Reading an antibody interface against a Salinimicrobium response regulator

The starting design is an antibody Fv, a heavy and a light variable domain, modelled against a response regulator from Salinimicrobium, possibly just one domain of it. All structures and binding effects here are computed, and none has been tested by experiment.

Target sequence: MRRSIVVIDDDEIYKIIIGKMISNSGLFDREYLFTDSREALEFCLNEAVKPDVILLDLNMPHLDGWEFLDKIKDSCPHTYCQTEIYIVTSSIFAKDQERAKTYEGVKGFISKPITKELLEKIAFGNSIDPEN

Starting design: VH: QVQLVESGGGVVQPGRSLRLSCAASGFTFDDYHMHWVRQAPGKGLEWVAVIRYFDDSTYYTDSVKGRFTISRDNSKNTLYLQMNTLRAEDTAVYYCARLRTGGSKDSDRDKDVWGKGTTVTVSS VL: DIQMTQSPSSLSASVGDRVTITCRASQSIIKWLNWYQQKPGKAPKLLIYAAKKLESGVPSRFSGSGSGTDFTLTISSLQPEDFATYYCQQHFEYEYTFGGGTKVEIK

Here is the predicted structure of the unmutated complex.
């Protein structure tokens, strides 16, 4: 059974590019693309929506990726223990990679741009260690 | 011990400038958004400004836009508020704050931290 | 910005009374509402976060409820130390706007 994916990134151009990559891959049954992290948070907290994968940018206006992670963790800890979160960001700071490891549901820390090869690893549930 | 200490308040005439400082200790300062919150005499709390830890992007309440500048120096663990073109309505106690963002219980990362405030009086 | 409307602006109550304060957000903040207590000359103290979660060291007589746009702070049995001003504040997004405050005074 193919999985669902949510992409959260305020960059409209990136949203278009990654949306085409996901659609052309055929690796996911459902894809949801957000440029507003606040709308994405409300969507992901809906019990009827149980995303398998979230691709999450860190640097976003109003509600950044860390604030998103904190709010997801608090709101639905049992539901989102099964959701795999991948941070996909332009950040190169080691402190951000170390902080990501403190979040149980975060399976990887990926520098933009995400590649087709990484998308395939994500689709099949392979963990991506931020340091590996 | 997590602590925020404001300084730089005082009495100034309208139209003048003042810079507030806030010294942070006991936590990793550059991992947090930092805020200024003010309270005019006998009035409620008013959020003033935030600086984000990522890229130092800033947001301001409407009444101070174009006049106030929030900034930070991570090497000195210090937050600043540059207040230009001061008005009588800017008279307040100014608090430096690290405000809770998430709903996680009992994490040092999630706890509120407030300074004791510094008083700014704008009078002719 | 998300506007926070708090009521009443003041109330008078006696020790032992049940006190209820309300807060309305101009748009949904889901559950990301804080309640603060402030005594004269002191910095605000966080009581409740995420609408209904008690901060460490806060007595259980304080409780919060609500979601979406409408929220309530309740003090089940008012104590002498509870005479203060109370503020709601949204922490859904980092323009963290406050309500106008509710002063709780001794009757």
């Amino acid at each position: 059974m193919r999985r669902s994916i949510v992409v959260i990134d305020d960059d409209e151009i990136y949203k278009i590019i990654i949306g085409k990559m996901i659609s052309n891959s055929g690796l996911f049954d459902r894809e949801y693309l957000f440029t507003d992290s606040r709308e994405a948070l409300e969507f992901c907290l809906n019990e009827a929506v149980k995303p398998d994968v979230i691709l999450l940018d860190l640097n976003m206006p109003h509600l950044d990726g860390w604030e998103f992670l904190d709010k997801i963790k608090d709101s639905c800890p049992h539901t989102y223990c099964q959701t795999e979160i991948y941070i996909v960001t332009s950040s190169i700071f080691a402190k951000d990679q170390e902080r990501a490891k403190t979040y149980e549901g975060v399976k990887g820390f990926i520098s933009k741009p995400i590649t087709k090869e990484l998308l395939e690893k994500i689709a099949f549930g392979n963990s991506i260690d931020p340091e590996n | 011990q997590v602590q925020l200490v404001e300084s730089g308040g005082g009495v100034v005439q309208p139209g003048r400038s003042l810079r507030l400082s806030c010294a942070a200790s006991g936590f990793t300062f550059d991992d947090y958004h930092m805020h200024w919150v003010r309270q005019a005499p006998g009035k409620g709390l008013e959020w003033v400004a935030v600086i984000r830890y990522f890229d130092d992007s800033t947001y301001y309440t409407d009444s101070v836009k174009g006049r106030f500048t929030i900034s930070r120096d991570n090497s000195k663990n210090t937050l600043y508020l540059q207040m230009n073109t001061l008005r009588a309505e800017d008279t307040a106690v100014y608090y430096c704050a690290r405000l809770r963002t998430g709903g996680s219980k009992d994490s040092d990362r999630d706890k509120d931290v407030w300074g004791k405030g510094t008083t700014v009086t704008v009078s002719s | 910005d998300i506007q926070m409307t708090q009521s009443p602006s003041s109330l008078s109550a006696s020790v032992g009374d049940r006190v209820t304060i309300t807060c309305r957000a101009s748009q949904s903040i889901i559950k990301w509402l804080n309640w603060y207590q402030q005594k004269p000359g002191k910095a605000p103290k966080l009581l409740i976060y995420a609408a209904k979660k008690l901060e460490s060291g806060v007595p259980s007589r304080f409780s919060g409820s609500g979601s979406g746009t409408d929220f309530t702070l309740t003090i089940s049995s008012l104590q002498p130390e509870d005479f203060a001003t109370y503020y709601c504040q949204q922490h859904f997004e980092y323009e963290y706007t406050f309500g106008g405050g509710t002063k709780v005074e001794i009757k």

Residues are numbered sequentially along each chain, without an antibody numbering scheme. Heavy-chain CDR-H1 reaches the target's Lys95 and Arg99, CDR-H2 covers its Asn59, Asp64 and Trp66, and CDR-H3 lies by its Glu67, Asp70 and Lys71. The light chain spans the target's helix from Arg38 to Leu45, its His62 loop, and its Lys71 and Asp74. Each mutant is built from, and compared with, the best design so far, the incumbent.

1. Problem: What happens with heavy-chain F54N and S104K together? Solution: The mutant scores far below the incumbent. Phe54 in CDR-H2 rests against the target's Leu58, Asn59, Asp64 and Trp66, while Ser104 in CDR-H3 only grazes its Lys73 and Asp74. The mutant cannot be placed reliably, so its contacts are unknown and neither change can be singled out.

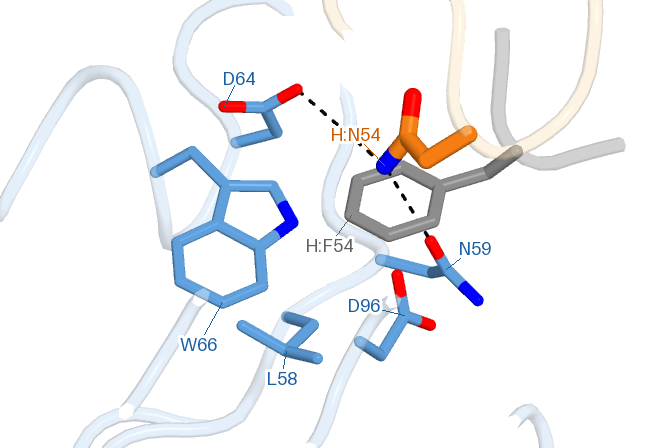
Heavy-chain F54N beside target Leu58, Asn59, Asp64, Trp66 and Asp96, with the old side chain gray, the new one orange and target residues blue. Only one of the repeated predictions is pictured each time, with dashes for its possible hydrogen bonds; a bond that most other predictions lack is treated as absent in the text.

2. Problem: How does heavy-chain Y53S fare? Solution: Predicted affinity falls. Tyr53 in CDR-H2 lies against the target's Trp66 and hydrogen-bonds to both Trp66 and Arg99. The serine mutant's placement is uncertain, but serine keeps a hydroxyl without the ring that holds it out, so it probably lacks the necessary reach and surface.

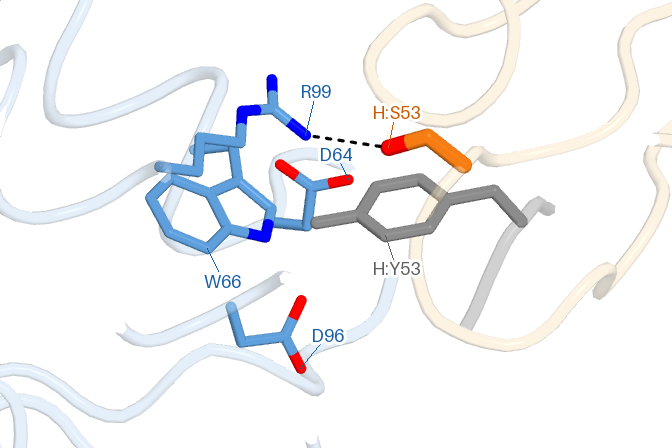
Heavy-chain Y53S with target Asp64, Trp66, Asp96 and Arg99.

3. Problem: What does heavy-chain G103V do in CDR-H3? Solution: It is predicted to weaken binding sharply. Gly103 just brushes the target's Asp70 and Asp74, and no dependable binding mode emerges for the mutant. Branched valine may crowd this acidic surface or forbid a backbone bend that glycine allows.

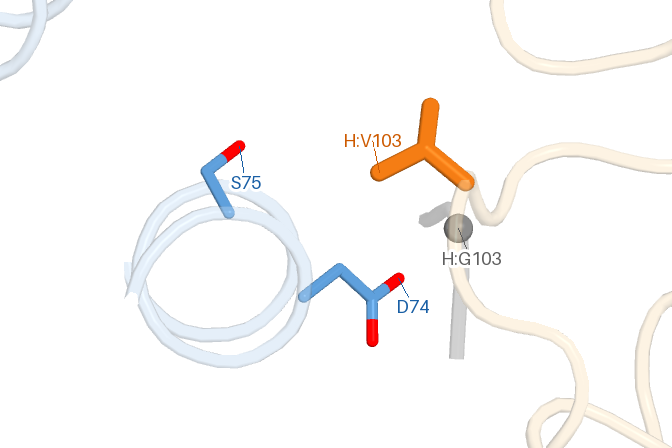
Heavy-chain G103V with target Asp74 and Ser75.

4. Problem: What follows from light-chain F92I in CDR-L3? Solution: The mutant underperforms in silico. Phe92 leans on the target's Arg38 and Leu63. Isoleucine is also hydrophobic, but may fit less well against the arginine than a flat ring does. The mutant's position is too uncertain to confirm this.

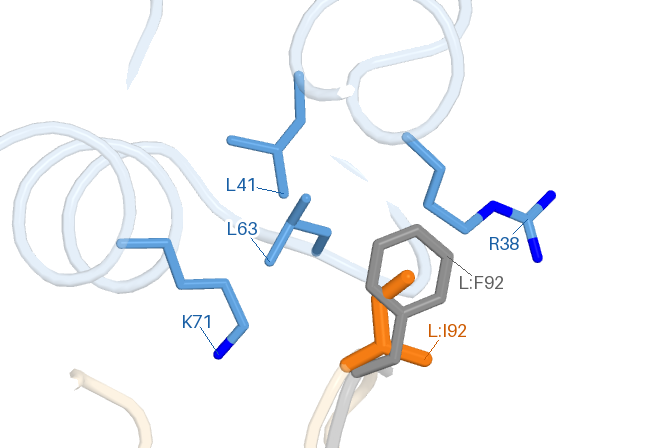
Light-chain F92I with target Arg38, Leu41, Leu63 and Lys71.

5. Problem: What is the effect of heavy-chain F54G? Solution: Predicted affinity rises, and this mutant becomes the incumbent. The ring's contacts with the target's Leu58, Asn59, Asp64 and Trp66 vanish, and glycine makes no lasting replacement. Its neighbors rearrange: heavy-chain Arg52 trades a hydrogen bond to target Asn59 for a salt bridge with Asp64, and heavy-chain Tyr53 settles against target Arg99 while losing its bond to Trp66. Heavy-chain His33 also loses its bond to Asp64. Glycine may give the loop room to seat better, so losing the ring need not explain the first mutant's result.

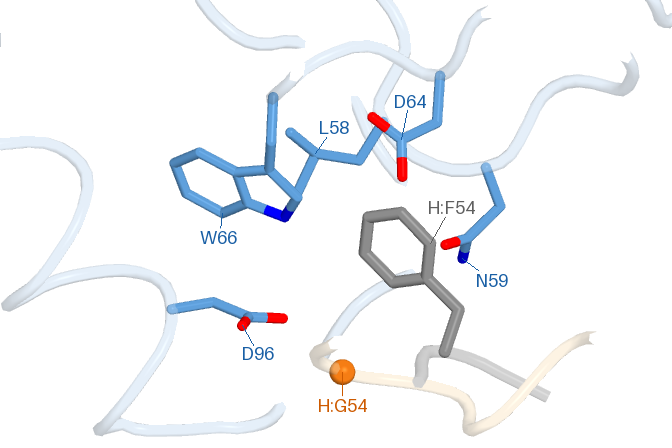
Heavy-chain F54G with target Leu58, Asn59, Asp64, Trp66 and Asp96.

6. Problem: How does light-chain F92Y compare? Solution: It scores below the incumbent. Phe92 now touches the target's Arg38 and Leu41. Tyrosine stays against Arg38 and hydrogen-bonds to its backbone, but gives up Leu41. Elsewhere, heavy-chain His33 regains its bond to target Asp64, and heavy-chain Arg109 loses one to target Thr102. Taken with the isoleucine result, this suggests a site suited to a ring without a polar tip.

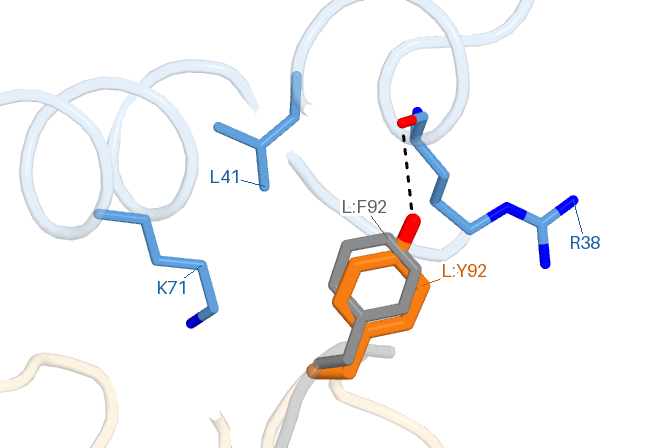
Light-chain F92Y with target Arg38, Leu41 and Lys71.

7. Problem: What comes of pairing heavy-chain S104R with light-chain W32Y? Solution: The mutant is expected to be a much weaker binder. Ser104 sits at the fringe near the target's Lys73 and Asp74, and Trp32 in CDR-L1 presses on its Lys71 and Asp74. With no trustworthy model of the new complex, this mutant cannot show whether the long cation or the smaller ring is responsible.

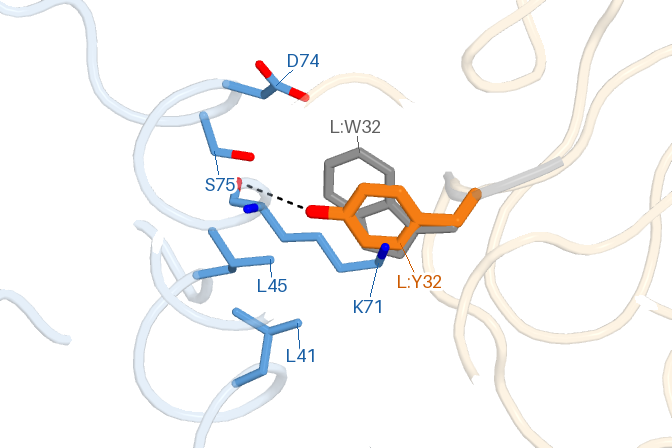
Light-chain W32Y with target Leu41, Leu45, Lys71, Asp74 and Ser75.

8. Problem: What about heavy-chain H33S with light-chain Y94L? Solution: The pair outperforms the incumbent in silico and is carried forward. His33 in CDR-H1 touches and hydrogen-bonds to the target's Glu67, whereas serine makes no consistent contact. In CDR-L3, Leu94 also lets go of Glu67, but keeps tyrosine's side-chain contact and backbone pairing with target His62 and adds another hydrogen bond there. Less crowding around Glu67 may help, though the credit cannot be divided between the changes.

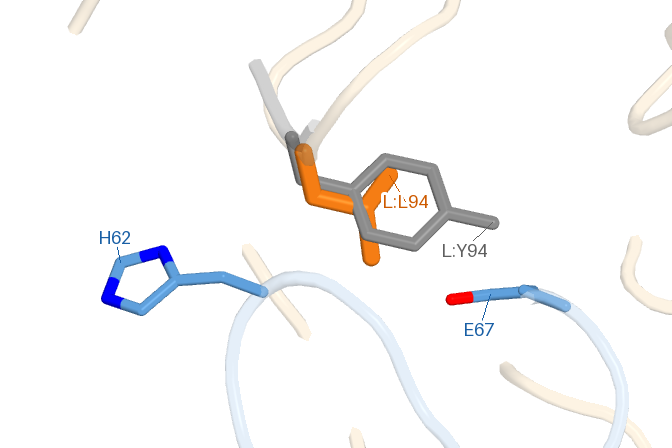
Light-chain Y94L with target His62 and Glu67.

9. Problem: Where does heavy-chain Y53H leave the design? Solution: Predicted affinity falls steeply. Tyr53 now nestles among the target's Trp66, Lys95 and Arg99 and hydrogen-bonds to its Asp96. Histidine touches and bonds to Arg99 alone. Like serine, it seems too short to span this site.

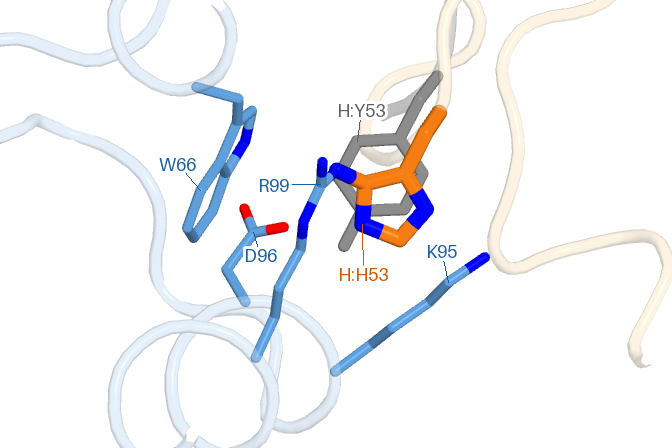
Heavy-chain Y53H with target Trp66, Lys95, Asp96 and Arg99.

10. Problem: How do heavy-chain Y53K and light-chain W32Y fare together? Solution: They score far below the incumbent. Lys53 forms a salt bridge with the target's Asp70, but abandons Trp66, Lys95 and Asp96 and puts a positive charge beside Arg99. Tyr32 keeps tryptophan's contacts with target Leu41, Leu45 and Lys71, adding a bond to the Lys71 backbone. Heavy-chain Asp31 loses its salt bridge with target Lys95. Either change could account for the drop.

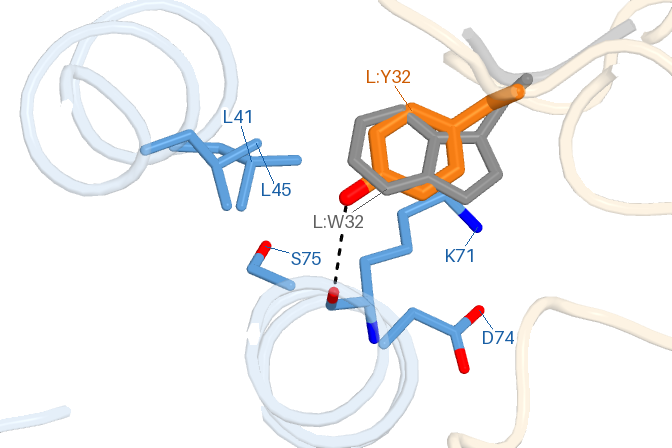
Light-chain W32Y with target Leu41, Leu45, Lys71, Asp74 and Ser75.

11. Problem: What do light-chain S28H and H91Q do? Solution: They are predicted to weaken binding. Position 28 in CDR-L1 only skims the target's Glu42 with either side chain, and position 91 in CDR-L3 keeps its backbone hydrogen bond to target Lys71. Light-chain Ile30 even gains contact with target Leu41. The contacts do not explain this result.

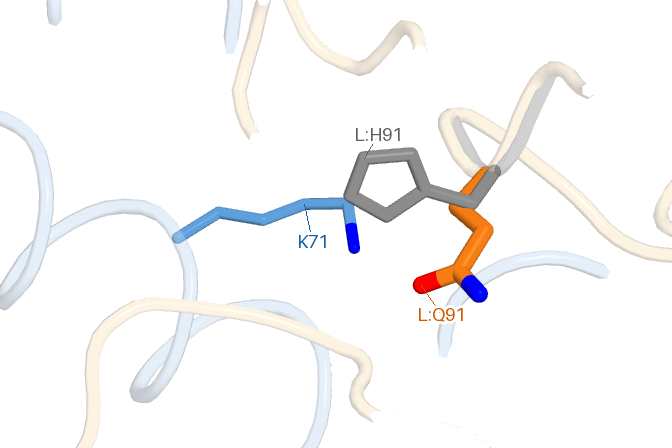
Light-chain H91Q with target Lys71.

12. Problem: What is the result of light-chain H91Y and E93Q? Solution: The mutant is expected to be a stronger binder and becomes the incumbent. Tyr91 preserves the backbone bond to the target's Lys71. Gln93 stays against target Arg38 and His62, replacing glutamate's salt bridge to Arg38 with a hydrogen bond. Light-chain Trp32 slips off target Leu41 and Leu45. A neutral amide may be easier to bury, or tyrosine may brace the loop, but neither change is tested alone.

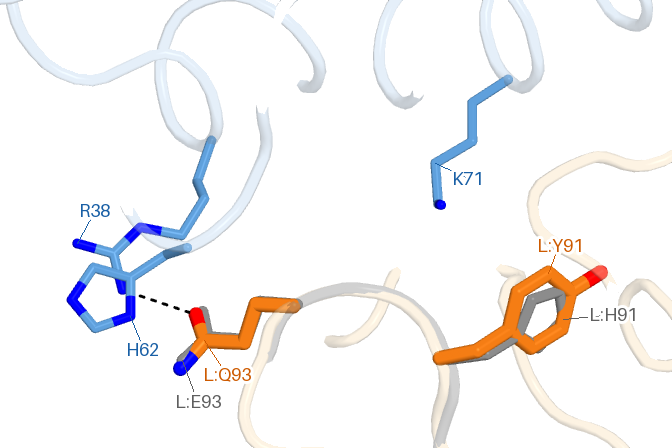
Light-chain E93Q and H91Y with target Arg38, His62 and Lys71.

13. Problem: What does light-chain W32Y do by itself? Solution: It underperforms in silico by a wide margin. Trp32 rests on the target's Lys71. Tyrosine keeps that contact, reaches Leu41, Leu45 and Ser75, and hydrogen-bonds to Ser75 and the Lys71 backbone. However, heavy-chain Thr101 loses its bonds to target Asp70 and Lys71, and heavy-chain Asp31 loses its salt bridge with target Lys95. Tryptophan may hold the whole Fv in a better orientation, and its loss could account for the drop in both earlier pairs containing W32Y.

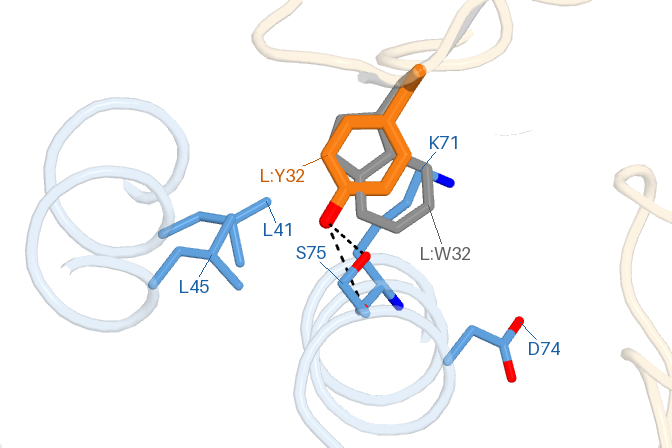
Light-chain W32Y with target Leu41, Leu45, Lys71, Asp74 and Ser75.

14. Problem: How does heavy-chain G102S in CDR-H3 turn out? Solution: Predicted affinity falls. Gly102 hardly meets the target's Asp70 and Lys71, while serine presses against Asp70. Light-chain Leu94 loses its side-chain contact with target His62. As at neighboring Gly103, adding a side chain may disturb the loop's fit.

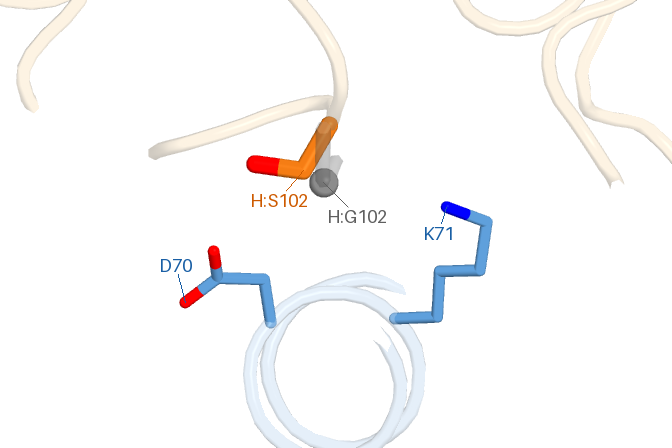
Heavy-chain G102S with target Asp70 and Lys71.

The best design is mutant 12, carrying heavy-chain H33S and F54G and light-chain H91Y, E93Q and Y94L. It scores far above the starting design, and its interface is modelled with confidence.

Final design: VH: QVQLVESGGGVVQPGRSLRLSCAASGFTFDDYSMHWVRQAPGKGLEWVAVIRYGDDSTYYTDSVKGRFTISRDNSKNTLYLQMNTLRAEDTAVYYCARLRTGGSKDSDRDKDVWGKGTTVTVSS VL: DIQMTQSPSSLSASVGDRVTITCRASQSIIKWLNWYQQKPGKAPKLLIYAAKKLESGVPSRFSGSGSGTDFTLTISSLQPEDFATYYCQQYFQLEYTFGGGTKVEIK

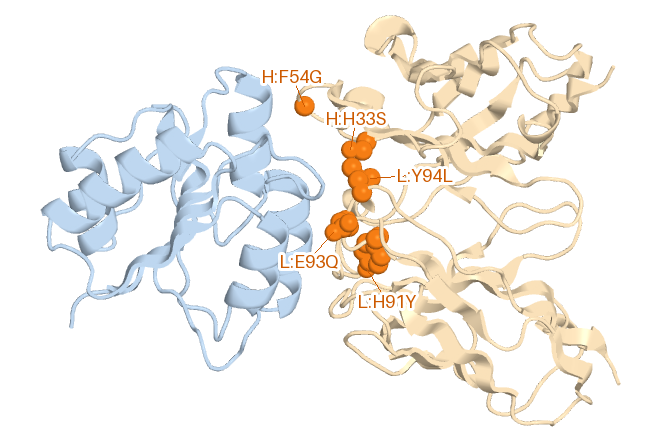
The whole final complex, with the target pale blue, the binder pale orange and side chains that differ from the start as orange spheres.

On the heavy chain, the predictions favor tyrosine at 53, spanning the target's Trp66, Lys95, Asp96 and Arg99, and glycine at 54, 102 and 103. The best model also uses heavy-chain Asp30 and Asp31 against target Lys95, Arg52 against target Asp64 and Glu67, and Thr101 against target Asp70 and Lys71, although these positions are never varied.

On the light chain, the predictions favor tryptophan at 32 over the target's Lys71 and phenylalanine at 92 against its Arg38 and Leu41. Light-chain Lys31 and Lys53, also unvaried, pair with target Asp74. Light-chain Tyr91 and Gln93 are favored as a pair, as are light-chain Leu94, beside target His62, and heavy-chain Ser33.

The models argue against shortening heavy-chain Tyr53, adding side chains to those CDR-H3 glycines, or swapping light-chain Trp32 or Phe92 for tyrosine. Here, an extra local hydrogen bond can accompany weaker predicted binding when contacts elsewhere give way.